# Antibody Fv variants against a Bacteroidota DUF479 domain-containing protein

Target sequence: MNFLAHLYLSCEEEELMIGNFIADSVKGRAFLNFSAGIRRGILLHRAIDHFTDQHSVTRTSVSRLRPAYGKYSGVIIDIFYDHFLAAGWSRFSEQPLADFSSSVQAVLVRYRPIMPLRSQQFLEYMIRKNIPMPYATLQGIEEVLYGMSRRAKFENRMYAAVKELNAHYRDFGLEFELFFPELCRFAEQKKSELAKQ

Starting Fv, with VH and VL each numbered sequentially: VH: QVQLVQSGAEVKKPGASVKVSCKASGFTGRFSQIHWVRQAPGQRLEWMGWIFHRGTFTIYDAKFQGRVTITRDTSASTAYMELSSLRSEDTAVYYCARDDVTKNEFDVWGQGTLVTVSS VL: DIVMTQSPDSLAVSLGERATINCKSSQSFLYSDYSKNLLAWYQQKPGQPPKLLIYWASNRASGVPDRFSGSGSGTDFTLTISSLQAEDVAVYYCKQSSAYVTFGGGTKVEIK

Predicted complex (target, then binder):
Amino acid sequence: MNFLAHLYLSCEEEELMIGNFIADSVKGRAFLNFSAGIRRGILLHRAIDHFTDQHSVTRTSVSRLRPAYGKYSGVIIDIFYDHFLAAGWSRFSEQPLADFSSSVQAVLVRYRPIMPLRSQQFLEYMIRKNIPMPYATLQGIEEVLYGMSRRAKFENRMYAAVKELNAHYRDFGLEFELFFPELCRFAEQKKSELAKQ
Amino acid sequence: QVQLVQSGAEVKKPGASVKVSCKASGFTGRFSQIHWVRQAPGQRLEWMGWIFHRGTFTIYDAKFQGRVTITRDTSASTAYMELSSLRSEDTAVYYCARDDVTKNEFDVWGQGTLVTVSS
Amino acid sequence: DIVMTQSPDSLAVSLGERATINCKSSQSFLYSDYSKNLLAWYQQKPGQPPKLLIYWASNRASGVPDRFSGSGSGTDFTLTISSLQAEDVAVYYCKQSSAYVTFGGGTKVEIK
């Protein structure tokens, strides 16, 4: 999953959210250098990504893109699923997406001093681009994919993937609807397990 | 303690609609999804659908798609199931059930609501 | 899409003897690698809502006697009552959970 789903699944505890947010910048056992709450967030992030990667529904979505996008297919699907979460936000929250975004940014800014440098740089990018608000539209998804395409080391056309999203919109949407509630259940079970440590 | 209390029995004519309520009390958990299950006299349990713990997201069994609507009033701690275009085959006891997210199973059931559809 | 098939439809067992109920799903449950088969067993007595007996294929719910056990994985699951008691006369249902929920057809257990 991409940033919106990770934040949605961890937003009830500040340190859980911070751990989830920084997890990609914290390798291996380096997570032991953080508070208990942040450690749980890092472990939750890793568990969510593993569950997502192994899920047969997400594999179906990824396989649809693999011929054209190869190794980028997984990250593109993560962004497509965050699109469906953002575009249909009221289906999963009583709080407007803009209010959720503002509350998350406030927490992330408060914790900036303890973040790895790469996470601080990503937070600046999120604030500048008002992420996750662009995820709610095809135009916003195209802009996100274009930015990722320019930052990738190898030549790619990830921004072109928005055409696949549009062409198969119903299929990707149904796949998200099958996947996301199961991810929510897994995340709650995982949070409960981690709290017992 | 934790319980689900359903609205009372109803008698309806074919073609009408019924709306059954399910009021939750004693709940302290954040992830308590509500499912609806019915059972015709002497028949098996039939799952109808569920509503996500917040917001409006629902999944319905294909058998009921287009006739069932499941909703929630969060301020009243109440879920609703509405079934339209009633037929005699819809005569059943309708249950609501809590999905305990830690077990993924229905650990608390409402008492059931008998809906009778007759001319 | 998932079909749950219980066998037998009814079962007569002498008091104190073993009762065995089978449940087969039309496809393997998703995400078995997060270590849980999302298969449950419910007991229902006349005029009552169902009662949870077993969750995650083999875990007894709180207050369920030790004579009830569940086993199996993938597509084949079994509920066993090791020593049938008079109060165990009921209909037993298996249930799978994914985005959709499916109950088995039920197995009526009676005293022989």
């Amino acid at each position: 999953m991409n940033f919106l789903a990770h934040l949605y699944l961890s937003c009830e505890e500040e340190e859980l959210m911070i751990g989830n947010f920084i997890a990609d910048s914290v390798k291996g056992r380096a997570f032991l250098n953080f508070s208990a709450g942040i450690r749980r967030g890092i472990l939750l992030h890793r568990a969510i990504d593993h569950f997502t990667d192994q899920h047969s529904v997400t594999r179906t979505s990824v396989s649809r893109l693999r011929p054209a996008y190869g190794k980028y297919s997984g990250v593109i699907i993560d962004i497509f699923y965050d699109h469906f979460l953002a575009a249909g936000w009221s289906r999963f929250s009583e709080q407007p997406l803009a209010d959720f975004s503002s509350s998350v940014q406030a927490v992330l800014v408060r914790y900036r001093p303890i973040m790895p440098l790469r996470s601080q740089q990503f937070l600046e990018y999120m604030i500048r681009k008002n992420i996750p608000m662009p995820y709610a539209t095809l135009q916003g998804i195209e802009e996100v994919l274009y930015g990722m395409s320019r930052r990738a080391k190898f030549e790619n056309r990830m921004y072109a993937a928005v055409k696949e999203l549009n062409a198969h919109y119903r299929d990707f949407g149904l796949e998200f609807e099958l996947f996301f509630p199961e991810l929510c259940r897994f995340a709650e079970q995982k949070k409960s397990e981690l709290a017992k440590q | 303690q934790v319980q689900l209390v359903q609205s009372g029995a109803e008698v309806k004519k074919p073609g009408a609609s019924v709306k059954v309520s399910c009021k939750a009390s004693g709940f302290t958990g954040r992830f308590s999804q509500i499912h609806w299950v019915r059972q015709a006299p002497g028949q098996r349990l039939e799952w109808m659908g569920w509503i996500f713990h917040r917001g409006t997201f629902t999944i319905y069994d294909a058998k009921f798609q287009g006739r069932v609507t499941i909703t929630r009033d969060t301020s009243a701690s109440t879920a609703y199931m509405e079934l339209s275009s009633l037929r005699s085959e819809d005569t059943a006891v309708y249950y609501c059930a809590r999905d305990d997210v830690t077990k993924n199973e229905f650990d608390v059931w409402g008492q059931g609501t008998l809906v009778t559809v007759s001319s | 899409d998932i079909v749950m098939t219980q066998s037998p439809d009814s079962l007569a067992v002498s008091l104190g003897e073993r009762a065995t109920i089978n449940c087969k799903s039309s496809q393997s449950f998703l995400y078995s690698d997060y270590s849980k088969n999302l298969l449950a067993w419910y007991q229902q007595k006349p005029g009552q809502p169902p009662k949870l007996l077993i969750y995650w294929a083999s875990n007894r719910a709180s207050g369920v006697p030790d004579r009830f056990s569940g086993s199996g994985s993938g597509t084949d699951f079994t509920l066993t009552i090791s020593s049938l008691q008079a109060e165990d006369v009921a209909v037993y249902y298996c249930k799978q959970s994914s985005a959709y929920v499916t109950f088995g057809g039920g197995t009526k257990v009676e005293i022989k």

All structures and binding outcomes are in silico predictions, not measurements.

## Trial 1: VL Y31N

For VL Y31N, the prediction is essentially unchanged binding. In CDR-L1, Y31 rests against target H55 and E182 and hydrogen bonds to E182. The shorter asparagine only grazes target Q54 and H55, and VL Y100 also loses its contact with target L178. These contacts appear dispensable, but the change offers no gain, and the starting design remains the current lead.

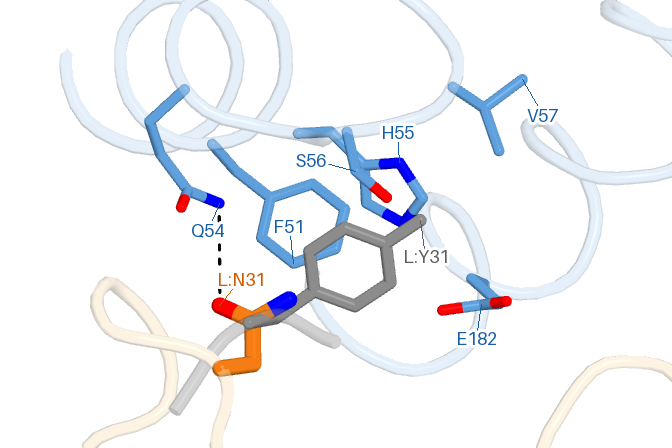
VL Y31N near target Q54, H55 and E182, with the old side chain in gray, the new one in orange and target residues in blue. These views use one predicted model apiece and draw its polar contacts as dashes; a bond that most other predictions lack is treated as absent in the text.

## Trial 2: VH D99S

With VH D99S in place, the binder is predicted to underperform the current lead by a wide margin. D99, in CDR-H3, forms a salt bridge with target R185, which neutral serine cannot reproduce. The variant has no reliably modelled binding mode and is dropped. A likely reason is that R185 is left without an acidic partner.

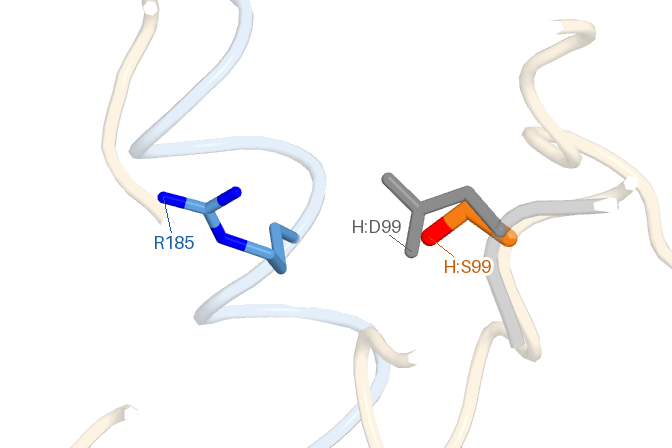
VH D99S beside target R185.

## Trial 3: VH F52W/D99L

Introducing VH F52W/D99L is expected to lower binding sharply. F52, in CDR-H2, lies against target F92 and C184, and tryptophan enlarges that ring, while leucine removes the charge facing target R185. No dependable complex emerges, and the pair is rejected. Loss of the acid could suffice, as in trial 2, so the result says little about tryptophan.

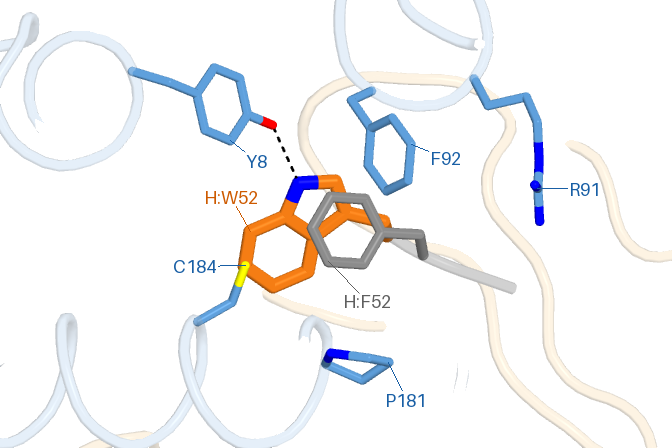
VH F52W among target Y8, F92, P181 and C184.

## Trial 4: VH T56Y

The VH T56Y change severely hurts predicted binding and is not kept. T56, in CDR-H2, makes backbone-to-backbone hydrogen bonds with target S90 and R91. Tyrosine has the same backbone groups, but its bulk or lack of β-branching may disturb this close approach. The variant's placement is too uncertain to confirm that.

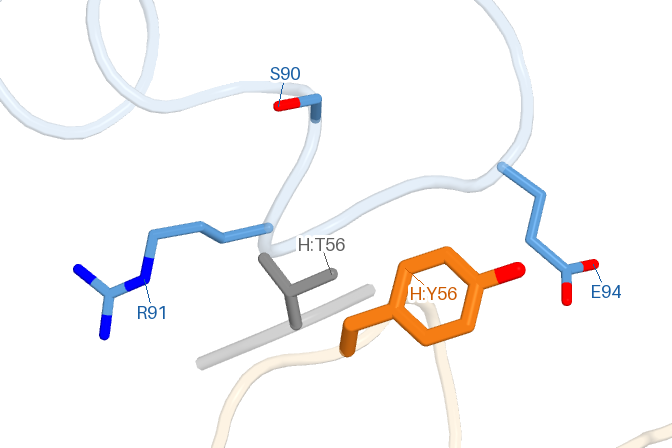
VH T56Y near target S90, R91 and E94.

## Trial 5: VH R30K/T56N/F57K

The VH R30K/T56N/F57K variant is predicted to bind far less strongly. R30, in CDR-H1, only brushes target E12. T56 and F57, however, both pair with the backbone of target R91, and the F57 ring contacts target R91, F92, E177 and P181. Lysine would replace that broad ring with a flexible cation beside an arginine. No reliable structure is available to separate the three effects, and all are discarded.

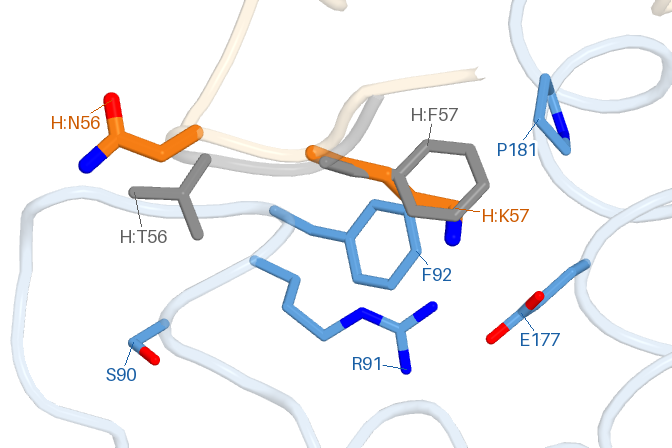
VH T56N/F57K laid onto the earlier design's pose, near target S90, R91, F92, E177 and P181.

## Trial 6: VH F52R/R54F

Relative to the current lead, VH F52R/R54F greatly weakens the predicted association and is set aside. The swap puts a charge where F52 meets nonpolar target F92 and C184. It also removes R54, which lies against target Y8 and hydrogen bonds to it. Arginine in a hydrophobic site is a plausible cause, but the model cannot place this variant with confidence, and neither change is isolated.

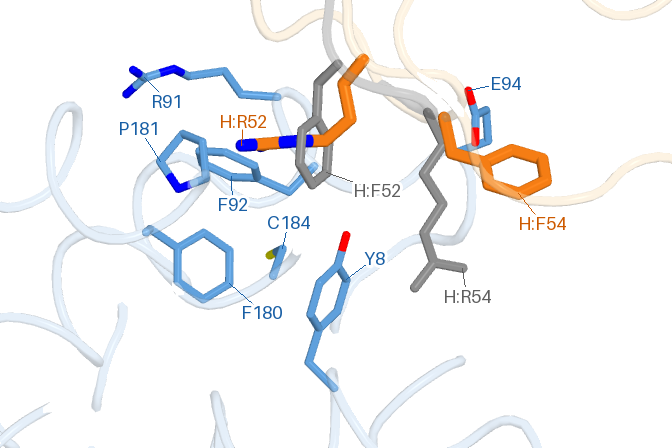
VH F52R/R54F laid onto the earlier design's pose, near target Y8, F92, E94 and C184.

## Trial 7: VH T56H / VL Y34V

For VH T56H with VL Y34V, the prediction is much reduced binding. Histidine replaces the threonine at the backbone pairing with target S90 and R91, while valine removes the CDR-L1 ring that rests on target F186. Either could be responsible, although trial 4 already shows sensitivity at VH 56. The variant yields no trustworthy complex and is not retained.

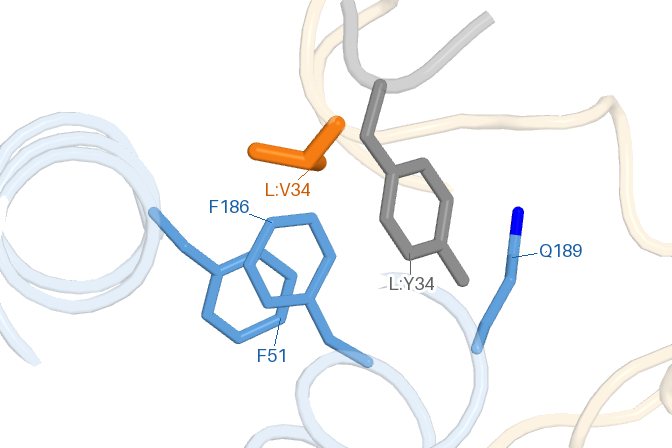
VL Y34V near target F51, F186 and Q189.

## Trial 8: VH D99E / VL Y34F

With VH D99E and VL Y34F in place, the binder roughly matches the current lead in predicted binding. E99 keeps the salt bridge to target R185 and also lies along its side chain. F34 preserves the contact with target F186 and reaches K190, while VL D33 gains packing and a hydrogen bond with target H50. Retaining the acid and the ring seems sufficient, but the extra contacts bring no clear benefit, and the lead is unchanged.

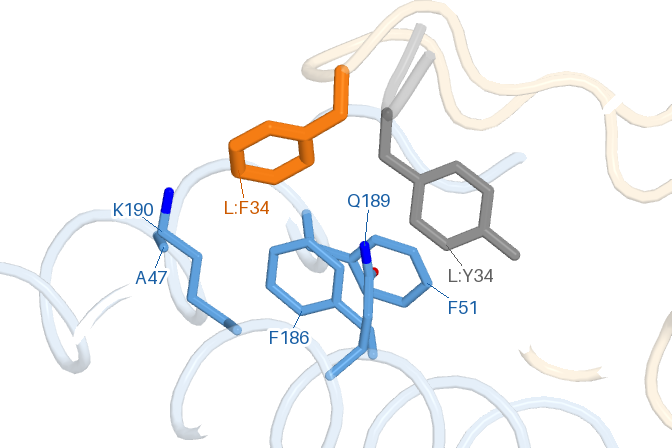
VL Y34F near target F186, Q189 and K190.

## Trial 9: VH G55R / VL Y34K

Introducing VH G55R with VL Y34K is expected to lower binding steeply. G55, in CDR-H2, hydrogen bonds through its backbone to target E94, and a long arginine may crowd the loop. Lysine at VL 34 gives up aromatic packing against target F186. Without a credible modelled complex, the loss cannot be assigned to either change, and both are dropped.

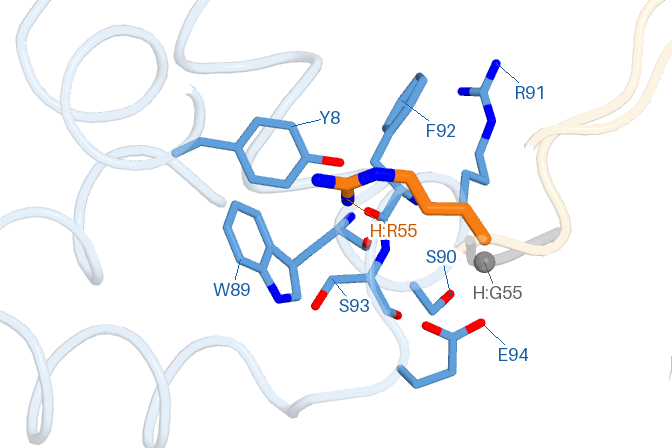
VH G55R laid onto the earlier design's pose, near target R91, F92, S93 and E94.

## Trial 10: VH F52H

The VH F52H change badly hurts predicted binding, leaves no well-defined binding mode and is rejected. Histidine is aromatic, but smaller and more polar than phenylalanine. Because the change is made alone, it suggests that the surface formed by target F92 and C184 needs a large hydrophobic ring.

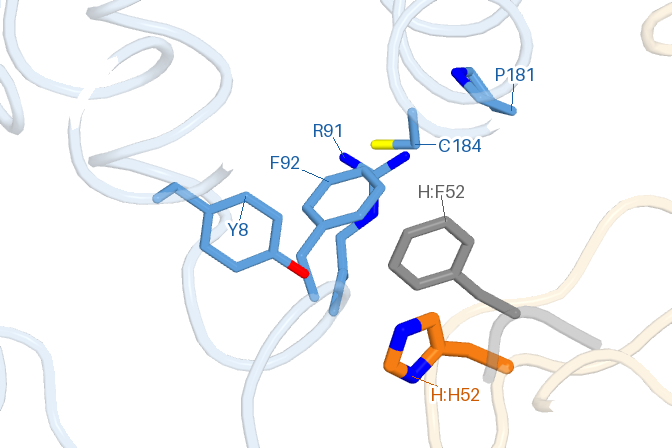
VH F52H laid onto the earlier design's pose, near target F92, P181 and C184.

## Trial 11: VH F52H/F57I

The VH F52H/F57I variant is expected to bind much less strongly and is not adopted. Both original rings contact target F92, and isoleucine offers less flat surface for the neighboring target R91 and P181. The complex is again unresolved. Since F52H alone produces a large predicted loss, the effect of F57I remains unknown.

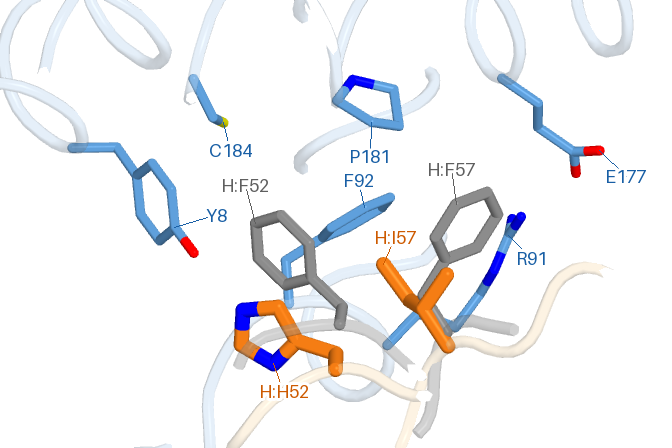
VH F52H/F57I laid onto the earlier design's pose, near target R91, F92, P181 and C184.

## Trial 12: VH Q33E/F52W/R54F

Relative to the current lead, VH Q33E/F52W/R54F strengthens the predicted association. In CDR-H1, Q33 only skims target R185, whereas E33 forms a salt bridge with it, and the VH D99 bridge disappears. W52 keeps the packing against target F92 and C184. F54 gives up target Y8 and only grazes E94, while VH R30 moves in against Y8 and hydrogen bonds to its backbone.

There are apparent costs: VH R30 approaches the like-charged target K191, and the backbone bonds from VH G55 to target E94 and VH T56 to target R91 are lost. No single change can take the credit, but all three carry forward in the new lead.

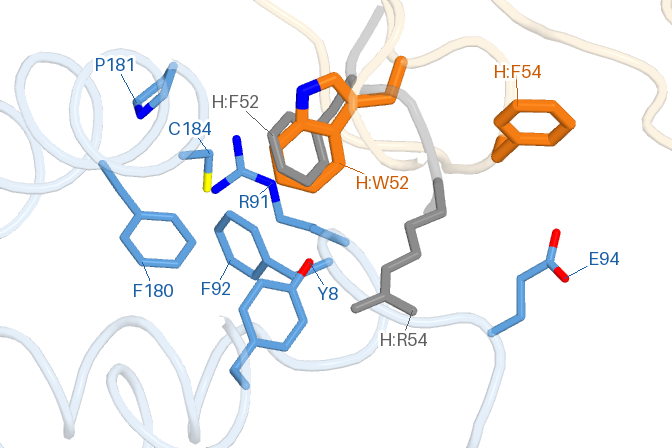
VH F52W/R54F near target Y8, F92, E94 and C184.

## Trial 13: VH D99L

For VH D99L, the prediction is enhanced binding, and the variant becomes the current lead. With VH E33 paired to target R185, D99 has no consistent target contact. Leucine packs against R185, whose side chain offers a nonpolar stretch below its charged tip.

F52W and D99L also appear together in trial 3, with the opposite outcome. The likeliest explanation is that R185 needs one acidic partner, and VH 99 is free to become hydrophobic only once E33 supplies it.

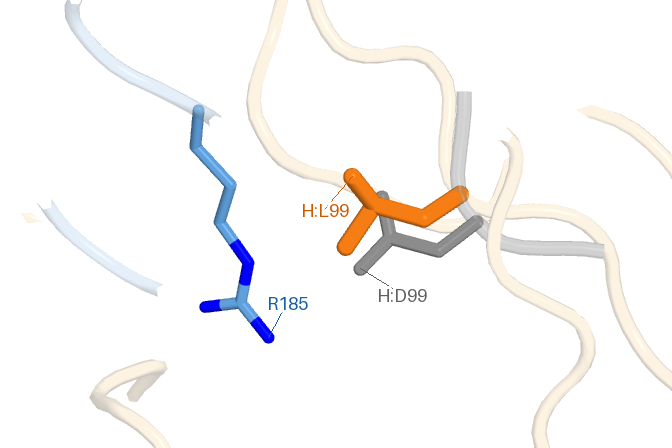
VH D99L beside target R185.

## Trial 14: VH R30I / VL Y34E

With VH R30I and VL Y34E in place, the binder is predicted to fall far below the current lead. R30 bonds to the backbone of target Y8 and forms a salt bridge with target E12, whereas I30 makes no lasting contact. VH F31 also loses target Y8, L9 and C184. E34 exchanges packing on target F186 for a probably repulsive approach to target E193.

New contacts from VH W52 to target Y8 and P181, and a restored VH T56 bond to target R91, do not compensate. Either change could drive the loss, and neither is kept.

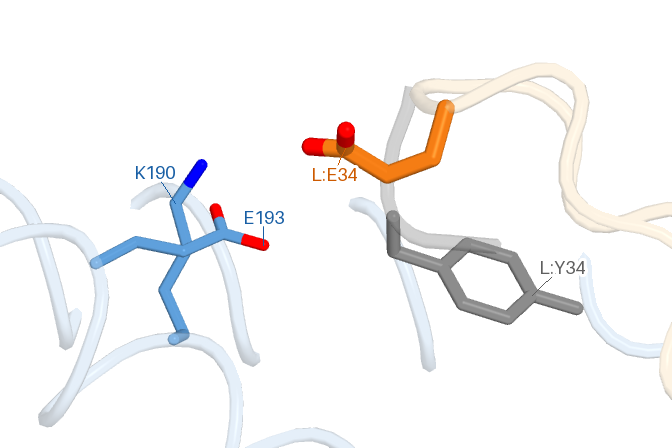
VL Y34E near target K190 and E193, with the old binder laid onto the new pose.

## Trial 15: VH V101S

Introducing VH V101S is expected to leave binding about intact. V101, in CDR-H3, contacts target R185 and E188 and makes a backbone hydrogen bond to Q189. Serine retains only the R185 contact, so valine's additional interactions seem to contribute little on this polar surface. The current lead stands.

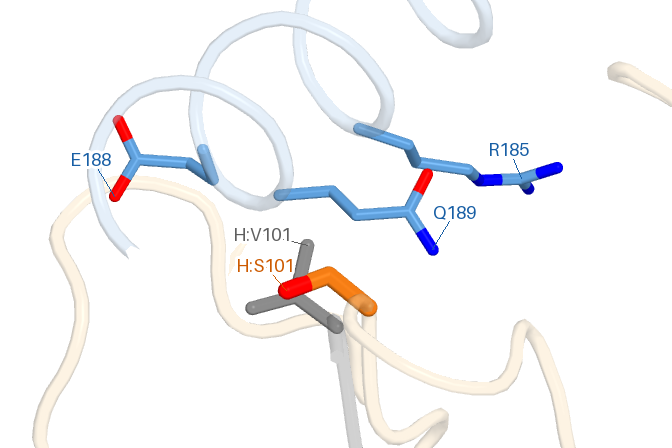
VH V101S near target R185, E188 and Q189.

## Trial 16: VL Y34F

The VL Y34F change is roughly neutral for predicted binding and is not carried forward. Phenylalanine maintains the contact with target F186 and adds one with E193. In agreement with trial 8, the tyrosine hydroxyl appears unnecessary when the ring is preserved.

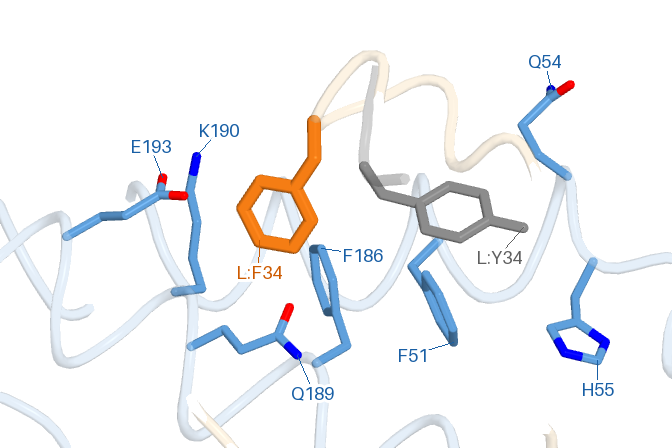
VL Y34F near target F186, K190 and E193.

## Trial 17: VH G55A/V101S

The VH G55A/V101S variant is predicted to bind more strongly, and it becomes the current lead. G55 makes only glancing contact with target R91, whereas the alanine methyl group rests on target F92. VH T56 regains its backbone bond to R91, and S101 only brushes target R185, E188 and Q189. Because V101S alone is predicted to be neutral on the same lead, G55A is the likely source of the gain, perhaps by filling a small gap and steadying the loop. It is not tested alone.

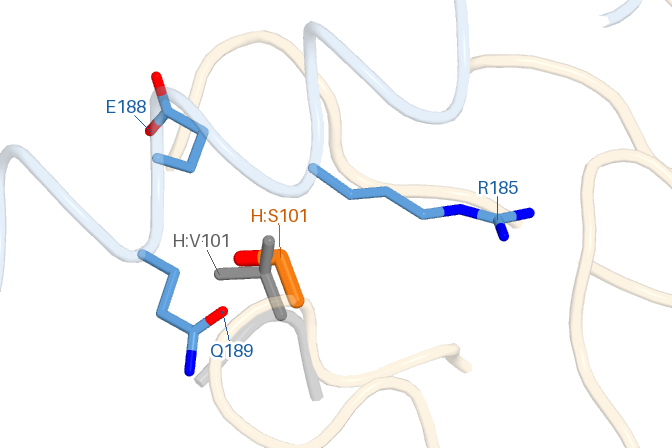
VH V101S near target R185, E188 and Q189.

## Final design and interface preferences

The best design carries VH Q33E/F52W/R54F/G55A/D99L/V101S with an unchanged VL. Its interface is modelled with confidence, and its predicted binding is far better than that of the starting Fv.

Final sequence: VH: QVQLVQSGAEVKKPGASVKVSCKASGFTGRFSEIHWVRQAPGQRLEWMGWIWHFATFTIYDAKFQGRVTITRDTSASTAYMELSSLRSEDTAVYYCARLDSTKNEFDVWGQGTLVTVSS VL: DIVMTQSPDSLAVSLGERATINCKSSQSFLYSDYSKNLLAWYQQKPGQPPKLLIYWASNRASGVPDRFSGSGSGTDFTLTISSLQAEDVAVYYCKQSSAYVTFGGGTKVEIK

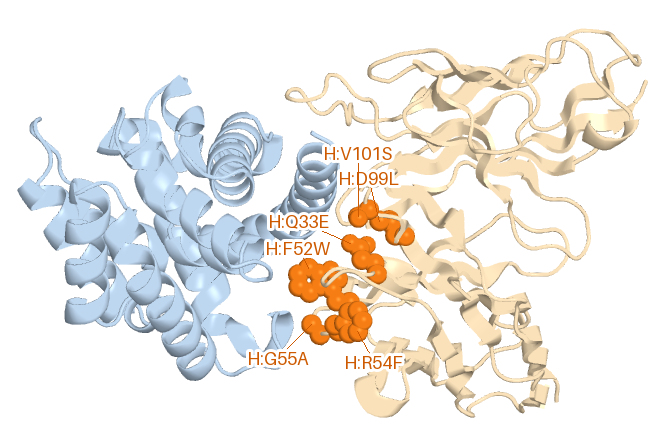
The whole final complex, with the target in pale blue, the binder in pale orange and side chains that differ from the start as orange spheres.

The predictions favor an acidic partner for target R185. Aspartate or glutamate at VH 99 can serve, but the best arrangement places glutamate at VH 33 and leucine at VH 99.

They also favor hydrophobic coverage of target F92, F180, P181 and C184. VH 52 suits phenylalanine or tryptophan, flanked by VH W50 and F57, with a small alanine at VH 55. VH T56 and F57 pair with the backbone of target R91, and every variant replacing either fares much worse, although only T56Y is tested alone.

At the edges, the predictions support keeping VH R30 against target Y8 and E12, and an aromatic ring at VL 34 against target F186. The evidence against losing either comes from combined changes. VL 31 and VH 101 tolerate the smaller polar residues tried.

The main things to avoid, on these predictions, are leaving target R185 without an acid, placing polar or charged residues at VH 52, and putting a bulky side chain at VH 56. Less certainly, they disfavor arginine at VH 55 and an acid at VL 34 beside target E193.